# Editing a nanobody against a Lentisphaera protein

A glutamine on one of the target's helices hydrogen-bonds to two backbone positions in the CDR3 loop of the starting nanobody. The target is a copper amine oxidase-like N-terminal domain-containing protein from Lentisphaera, possibly a single domain of it.

Target sequence: MRKNILIFALLSALSFSCINTPANLKNEEGQYVARNGKVIVHLDKQATDLFYPSLKYLADDLGAQITYSSKTKLAMQGKLDKGYEVSIELEQKLKSVCEVRVYSSRHKKPNDILSNQVISELLPLLQ

Starting nanobody: QVQLVESGGGLVQTGDSLRLSCAASGRTFSIQAMGWFRQAPGKERELVAAIRRSGRFTYYADFAKGRFTISRDNAKNMLYLRMSSLKPEDTAVYYCAASRGSIIEFLPEDVDYWGQGTQVTVSS

The two are predicted to dock like this:
Amino acid sequence: MRKNILIFALLSALSFSCINTPANLKNEEGQYVARNGKVIVHLDKQATDLFYPSLKYLADDLGAQITYSSKTKLAMQGKLDKGYEVSIELEQKLKSVCEVRVYSSRHKKPNDILSNQVISELLPLLQ
Amino acid sequence: QVQLVESGGGLVQTGDSLRLSCAASGRTFSIQAMGWFRQAPGKERELVAAIRRSGRFTYYADFAKGRFTISRDNAKNMLYLRMSSLKPEDTAVYYCAASRGSIIEFLPEDVDYWGQGTQVTVSS
Repeated sequence: MRKNILIFALLSALSFSCINTPANLKNEEGQYVARNGKVIVHLDKQATDLFYPSLKYLADDLGAQITYSSKTKLAMQGKLDKGYEVSIELEQKLKSVCEVRVYSSRHKKPNDILSNQVISELLPLLQ
Repeated sequence: QVQLVESGGGLVQTGDSLRLSCAASGRTFSIQAMGWFRQAPGKERELVAAIRRSGRFTYYADFAKGRFTISRDNAKNMLYLRMSSLKPEDTAVYYCAASRGSIIEFLPEDVDYWGQGTQVTVSS
């Protein structure tokens, strides 16, 4: 299930992502760009401080039905109408660096559009 | 249960500006995103710009960036599209659209309510 996929993807991302994180690429307007439904950004923040603001964003601002949330794993998932799903994971990489990972799908297929929207709306709320 | 009525279309010259309006009525409290689509003859309907209910979040298609501005007045249930530096390729029927979902870059299949459309024709 998604927990196993997230754990596997996390280990793969850690091997090279800390030095050269491709999900930090921005378009010409300074916006992060998702690939394969995923966008990963780093913030000078504590992951534990970002959990409830991210959950509130999903529930209140995006209007998702929360289907999973865990303060221990710093992860959450929500569903929207028309087959959209979104998940957010937070991980403390260094004392001062939190990794925010967003993944979205529509009808079980990766969806860059929703992930781009989520990161563009969420990041200002976390900074 | 929501009605959308566009106005403000017409014939203009290249380089002109034009403002489209969309009046929303009915159960408008259920709308989370609104936008403008356009459709030229023989082409698919495409999103031009969109805005969330709060007004904090907007989207613009690449061809609209820098030339078009979407805005809304929730007190009057109005949606606007200000178009400047118009070109012949902007000639299309423009549709007001509303979604109960919050996706800002929504597809035509995500639209819950359509307006009737207003024609914009840009001549050389």

All structures and outcomes here reflect a prediction model's view of the interface, and none is a laboratory measurement. Each variant edits the best nanobody so far, called the template. Numbering runs sequentially along each chain and follows no antibody scheme.

## Variant 1

Q: Ile103 packs against the target's Tyr84 and Leu114, and Ile104 against its Gln117. Would Ile103 to Ser with Ile104 to Phe help or hurt predicted binding?

A: Hurt, and no reliable pose emerges. Serine may give up useful nonpolar contact, or phenylalanine may fit poorly.

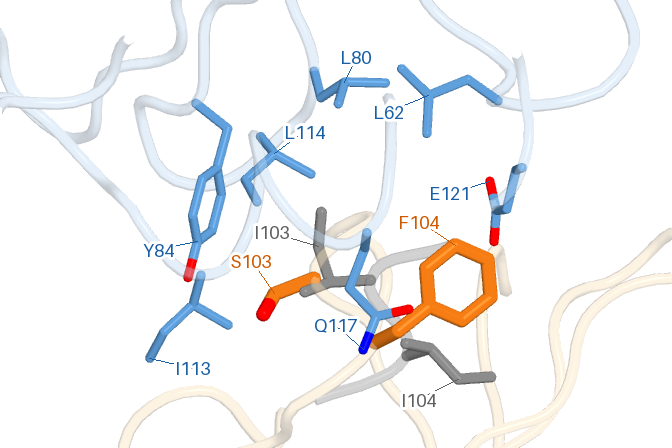
Ile103 to Ser and Ile104 to Phe, with old side chains gray, new ones orange, and target residues including Tyr84, Leu114 and Gln117 blue. Each close-up shows one of several predicted models, with close polar atoms joined by dashes; only those that persist from model to model count as bonds in the text.

## Variant 2

Q: Phe57 in CDR2 rests on target Glu121. Does Phe57 to Asp, with Ile103 to Leu and Ile104 to Lys at the same two CDR3 contacts, reduce the predicted hold?

A: Yes, greatly. The model cannot place the binder confidently. Repulsion between the new aspartate and Glu121 is one possible cause.

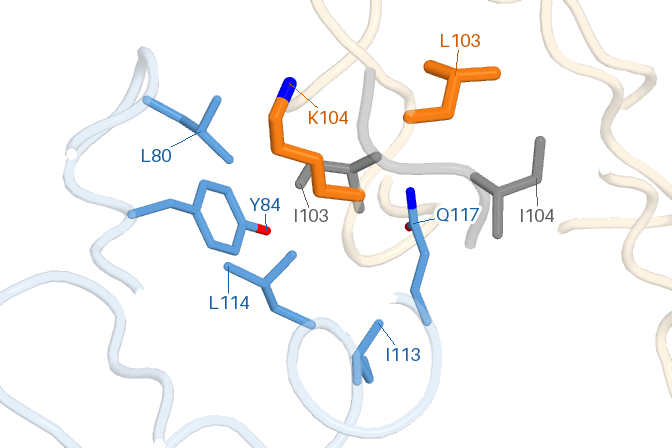
Ile103 to Leu and Ile104 to Lys, laid onto the template's pose near target Tyr84, Leu114 and Gln117.

## Variant 3

Q: Ile104 meets target Gln117 through packing and a backbone hydrogen bond. Is Ile104 to Leu favourable for predicted binding?

A: Yes, and this becomes the template. Leucine keeps both contacts, while the binder's Ile103 gains one with target Ile113. The different branching probably lets the loop settle better against the helix.

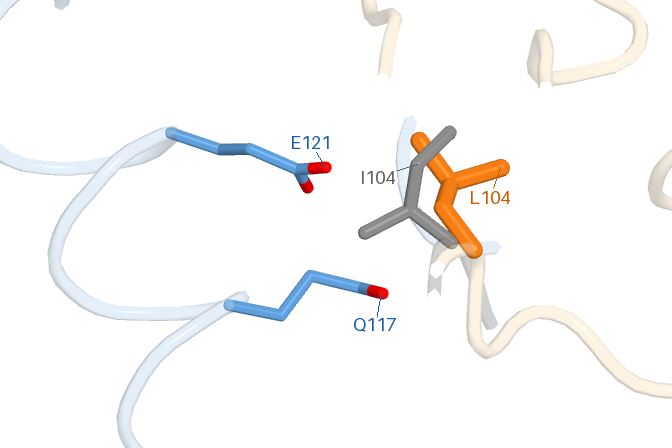
Ile104 to Leu beside target Gln117 and Glu121.

## Variant 4

Q: Arg56 and Asp112 form salt bridges with target Asp61 and Lys82, respectively. Would Arg56 to Tyr with Asp112 to Tyr help or hurt the modelled interaction?

A: Hurt, badly. The pose becomes uncertain, plausibly because two charge pairs disappear at once.

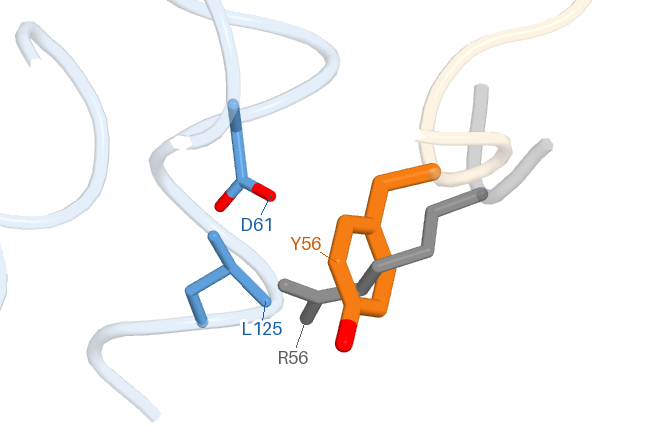
Arg56 to Tyr, laid onto the template's pose near target Asp61 and Leu125.

## Variant 5

Q: Ser102 touches target Leu62 and Leu80 and hydrogen-bonds to Leu62 and Gln117. Leu104 lies against that glutamine, and Glu105 against target Ile113. Do Ser102 to Lys, Leu104 to Glu and Glu105 to Val loosen the predicted hold?

A: Yes, sharply, leaving no dependable pose. A glutamate near target Glu121 may be unwelcome, but the three effects cannot be separated.

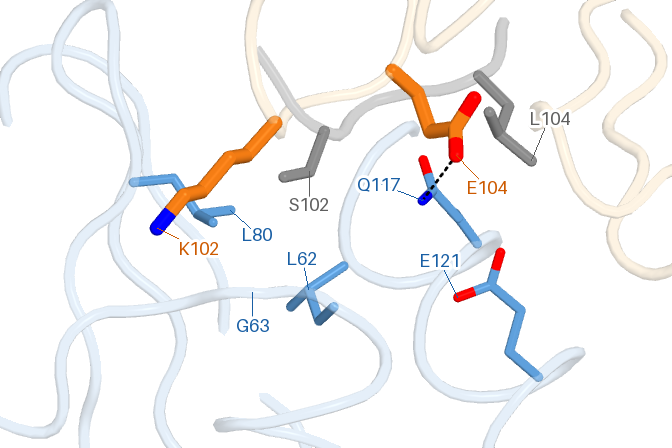
Ser102 to Lys and Leu104 to Glu near target Leu62, Gln117 and Glu121.

## Variant 6

Q: Phe57 touches the target's Tyr57, Asp61 and Glu121, Ser102 bonds to its Leu62 backbone, and Asp110 pairs with its Arg106. Are Phe57 to Tyr, Ser102 to Ile and Asp110 to Ser favourable?

A: No, predicted binding is far worse. No convincing pose appears, perhaps because a hydrogen-bonding hydroxyl at 102 and a salt bridge are removed together.

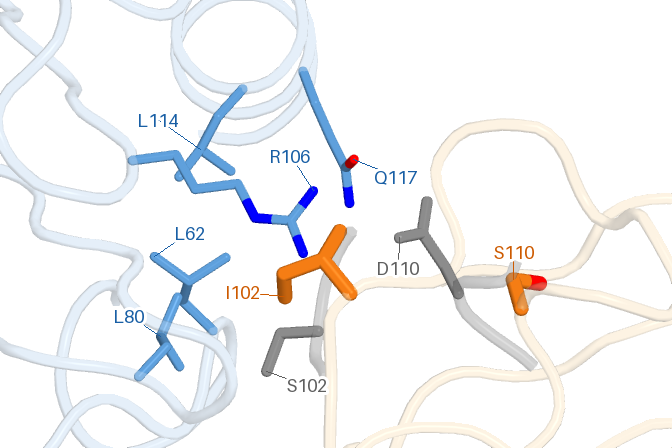
Ser102 to Ile and Asp110 to Ser near target Leu62, Leu80 and Arg106.

## Variant 7

Q: Arg52 bonds to the target's Asp61 backbone and pairs with its Glu121, while Ser102 sits against its Leu62 and Leu80. Would Arg52 to Gln with Ser102 to Tyr help or hurt predicted binding?

A: Hurt, by a wide margin. The placement is unreliable, and presumably neither new residue makes up for the arginine's contacts.

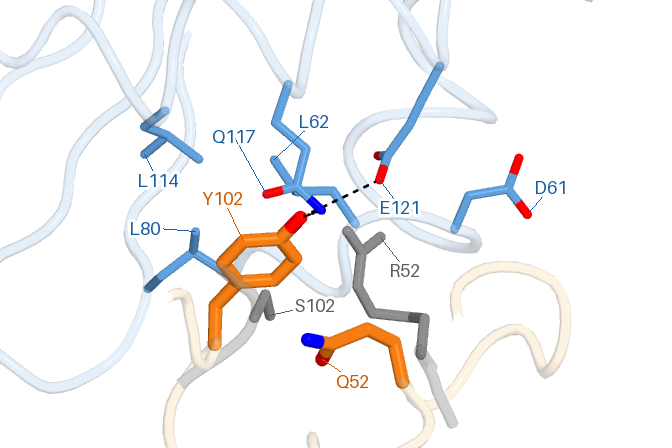
Arg52 to Gln and Ser102 to Tyr near target Asp61, Leu62 and Glu121.

## Variant 8

Q: Arg52 links target Asp61 and Glu121, and Leu104 contacts target Gln117. Does Arg52 to Tyr with Leu104 to Ile reduce the expected hold?

A: Yes, severely, and the pose is unresolved. Isoleucine undoes the earlier gain, and replacing the arginine probably adds to the damage.

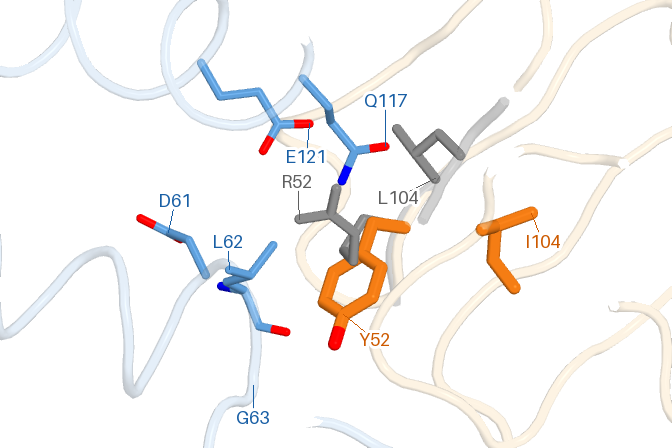
Arg52 to Tyr and Leu104 to Ile, laid onto the template's pose near target Asp61, Gln117 and Glu121.

## Variant 9

Q: Gly101 only grazes target Asp81 and Lys82, and Phe106 has no consistent partner. Is Gly101 to Ser with Phe106 to Gln favourable?

A: Yes, predicted binding improves, and both edits carry forward. Ser101 packs against Asp81 and Lys82, while Gln106 makes no lasting contact. Asp110 gains packing and a hydrogen bond with target Tyr84. These additions may outweigh Ile103 losing target Leu114 and Asp112 approaching the like-charged Asp81, though neither edit can be credited alone.

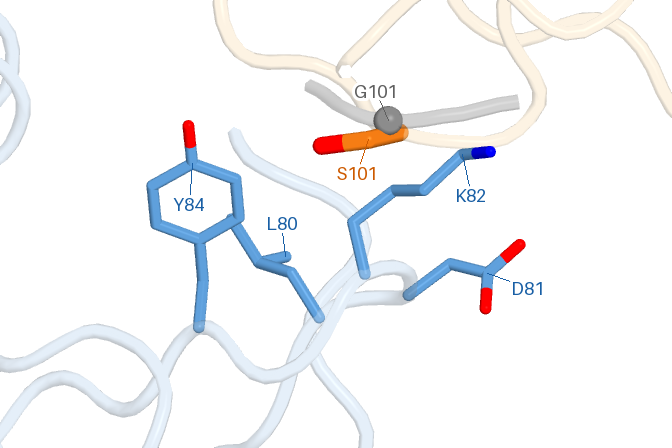
Gly101 to Ser beside target Asp81, Lys82 and Tyr84.

## Variant 10

Q: Phe29 in CDR1 makes no regular contact, and Ile103 touches target Tyr84 and Ile113. Would Phe29 to Ser with Ile103 to Tyr help or hurt computed binding?

A: Hurt, considerably. Tyr103 keeps both contacts and adds target Leu114, but Ser101 loses target Asp81 and Asp110 loses Tyr84. The larger ring may displace its neighbours in this pose, or Phe29 may support the nanobody's own loops.

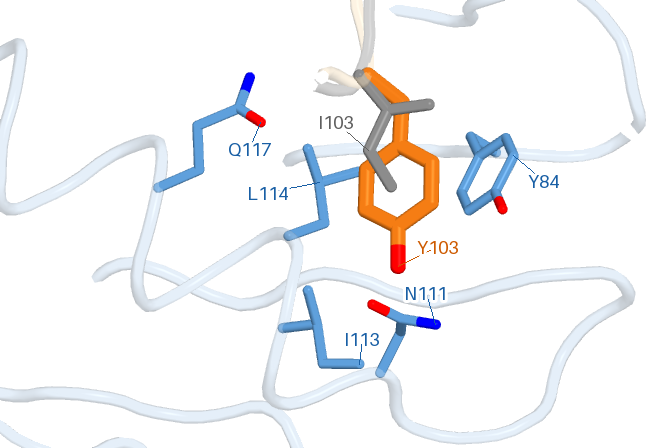
Ile103 to Tyr among target Tyr84, Ile113 and Leu114.

## Variant 11

Q: Ser102 hydrogen-bonds to target Leu62 and Gln117, and Ile103 lies against target Tyr84 and Ile113. Does Ser102 to Arg with Ile103 to Tyr weaken the predicted hold?

A: Yes, greatly, with no trustworthy pose. Two larger side chains may be hard to accommodate among the template's other residues.

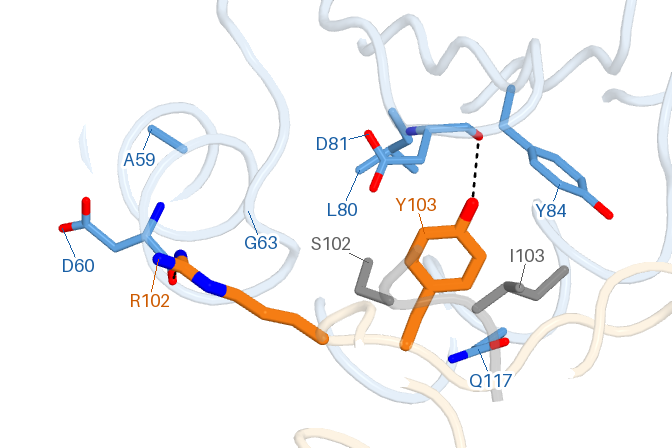
Ser102 to Arg and Ile103 to Tyr near target Asp60, Asp81 and Tyr84.

## Variant 12

Q: Arg52, Asp110 and Asp112 form salt bridges with target Glu121, Arg106 and Lys82, respectively. Are Arg52 to Tyr, Asp110 to Trp and Asp112 to Gln favourable for modelled binding?

A: No, strongly unfavourable. The binder finds no clear position, probably because three charge pairs go unreplaced.

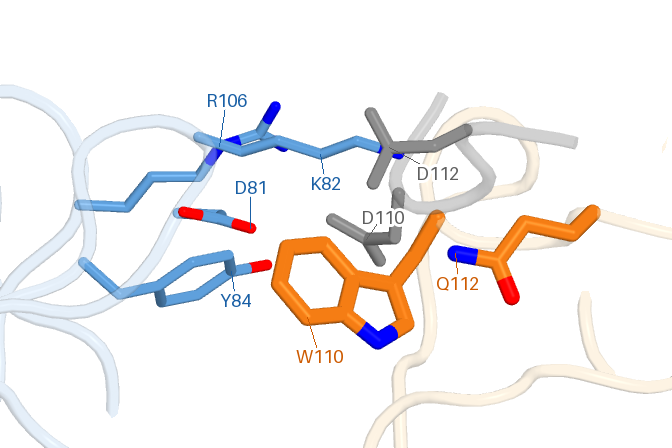
Asp110 to Trp and Asp112 to Gln near target Lys82, Tyr84 and Arg106.

## Variant 13

Q: Ile103 contacts target Tyr84 and Ile113, while Leu107 has no stable partner. Would Ile103 to Tyr with Leu107 to Val help or hurt predicted binding?

A: Hurt, heavily, and the pose is uncertain. Tyrosine at 103 seems to suit this template poorly, although it always arrives with another edit.

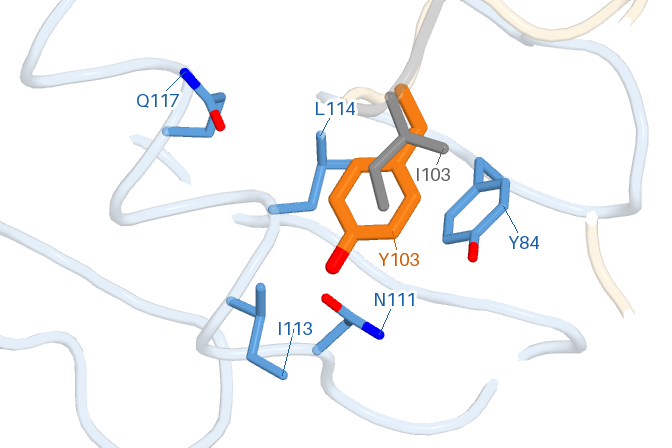
Ile103 to Tyr near target Tyr84, Asn111 and Ile113.

## Variant 14

Q: Arg52 engages the target's Asp61 and Glu121, Ser102 its Leu62 and Gln117, and Ile103 its Tyr84 and Ile113. Do Arg52 to Ser, Ser102 to Arg and Ile103 to Tyr reduce the hold?

A: No, the predicted hold becomes firmer, and this is the new template. The pose shifts. Arg102 hydrogen-bonds to the backbone of target Asp60 and Asp61, touches Leu62 and keeps the Gln117 bond. Tyr103 packs against target Leu80 and Tyr84 and bonds to the Asp81 backbone. Ser52 only brushes Glu121, the binder's Arg56 loses its salt bridge, and Phe57 moves onto target Asn116, Gln117 and Ser120.

Only Arg52 to Ser separates this from variant 11, so it rescues the other two edits. Two arginines near target Asp61 probably crowd or repel each other, and shrinking one lets the other take over.

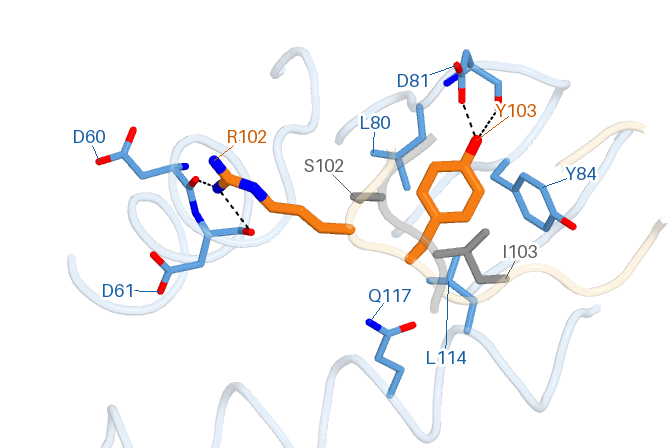
Ser102 to Arg and Ile103 to Tyr with target Asp60, Asp61, Leu80, Asp81 and Tyr84.

## Variant 15

Q: Arg102 bonds to the target's backbone at Asp60 and Asp61, and Asp110 contacts its Lys82 and Tyr84. Is Arg102 to Lys with Asp110 to Ala favourable?

A: No, predicted binding is far worse. Lys102 keeps the Asp60 bond but merely touches Asp61, Ala110 loses Tyr84, and Leu107 leaves target Arg106. Lysine preserves the charge, so the hydrogen bonds lost at either position are likelier causes.

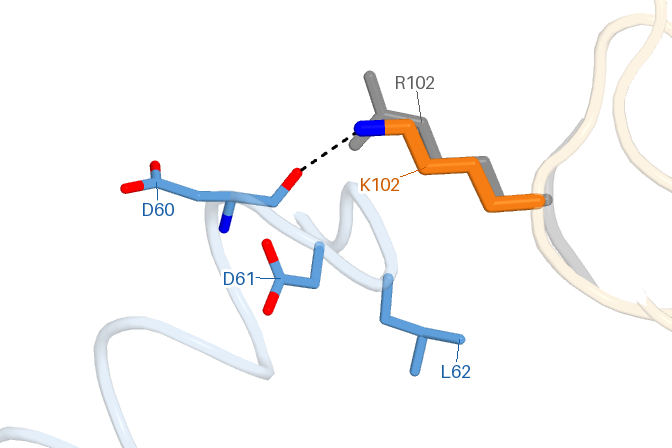
Arg102 to Lys beside target Asp60, Asp61 and Leu62.

## Variant 16

Q: Tyr59 rests on the target's Ile113, Leu104 on its Gln117, and Asp110 on its Lys82 and Tyr84. Would Tyr59 to Gly, Leu104 to Phe and Asp110 to Glu help or hurt expected binding?

A: Hurt, severely, leaving no credible pose. Glycine removes a packing surface, and the two larger replacements may fit badly.

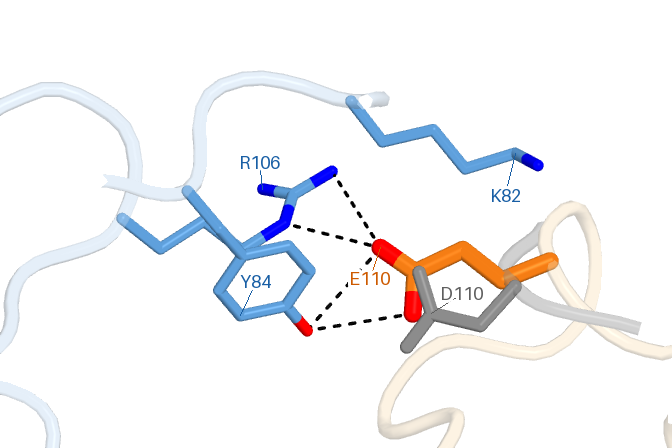
Asp110 to Glu near target Lys82, Tyr84 and Arg106.

## Variant 17

Q: Ser52 lies near target Glu121, and Tyr59 on target Ile113. Gln106 now touches target Tyr84 and Ile113 and hydrogen-bonds to Asn111. Do Ser52 to Asp, Tyr59 to Trp and Gln106 to Val reduce the predicted hold?

A: Yes, greatly, and the placement is doubtful. Aspartate may repel Glu121, tryptophan may be too bulky, and valine lacks glutamine's hydrogen-bonding amide.

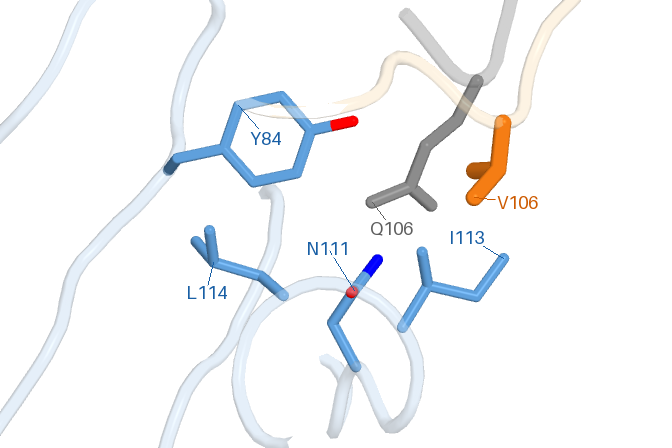
Gln106 to Val near target Tyr84, Asn111 and Ile113.

## Variant 18

Q: Tyr103 touches target Leu80 and Tyr84 and bonds to the Asp81 backbone, while Glu105 now lacks a persistent contact. Is Tyr103 to Phe with Glu105 to Pro favourable for predicted binding?

A: Yes, and both edits are kept. Phe103 packs against all three residues, and Asp112 regains its salt bridge with target Lys82. The tyrosine hydroxyl appears dispensable. Pro105 has no regular partner but may stiffen the loop, so either edit could supply the gain.

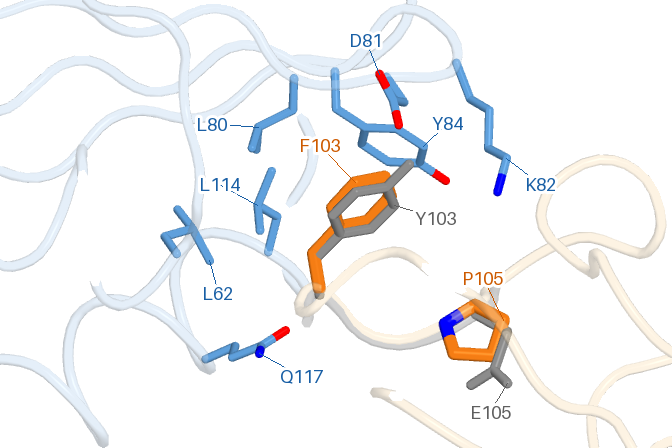
Tyr103 to Phe and Glu105 to Pro with target Leu80, Asp81, Lys82 and Tyr84.

## The resulting design

Variant 18 is the best overall, with predicted binding far better than at the start. It carries Arg52 to Ser, Gly101 to Ser, Ser102 to Arg, Ile103 to Phe, Ile104 to Leu, Glu105 to Pro and Phe106 to Gln.

Final nanobody: QVQLVESGGGLVQTGDSLRLSCAASGRTFSIQAMGWFRQAPGKERELVAAISRSGRFTYYADFAKGRFTISRDNAKNMLYLRMSSLKPEDTAVYYCAASRSRFLPQLPEDVDYWGQGTQVTVSS

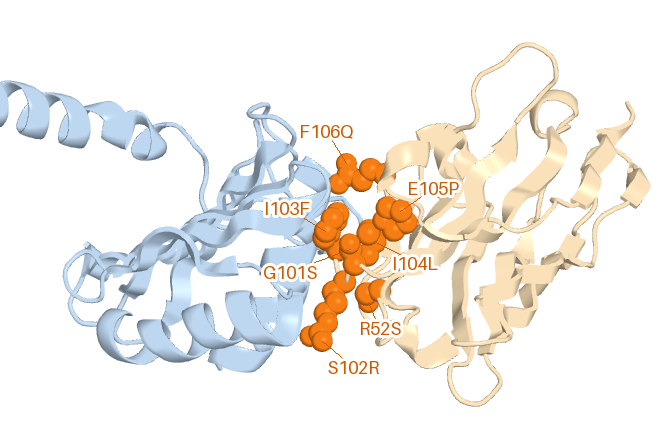
The whole final complex, with the target pale blue, the binder pale orange and side chains that differ from the start as orange spheres.

## What this target wants

The predictions favour an interface carried by CDR3. Arginine at 102 reaches the target's Asp60 and Asp61 backbone when paired with a small serine at 52. In that pose, an aromatic ring at 103 covers target Leu80 and Tyr84, leucine at 104 lies against target Gln117, and glutamine at 106 bonds to target Asn111.

Acidic residues at 109, 110 and 112 meet the target's Arg106, Tyr84 and Lys82, respectively, and Leu107 also packs against that arginine. From CDR2, aromatic residues at 57 and 59 cover the target helix between Ile113 and Ser120.

The predictions disfavour arginines at both 52 and 102, charged or aromatic residues at 104, replacing Asp110, and removing salt bridges without compensating contacts. Most of these warnings come from combined edits, so they apply less certainly to any one position.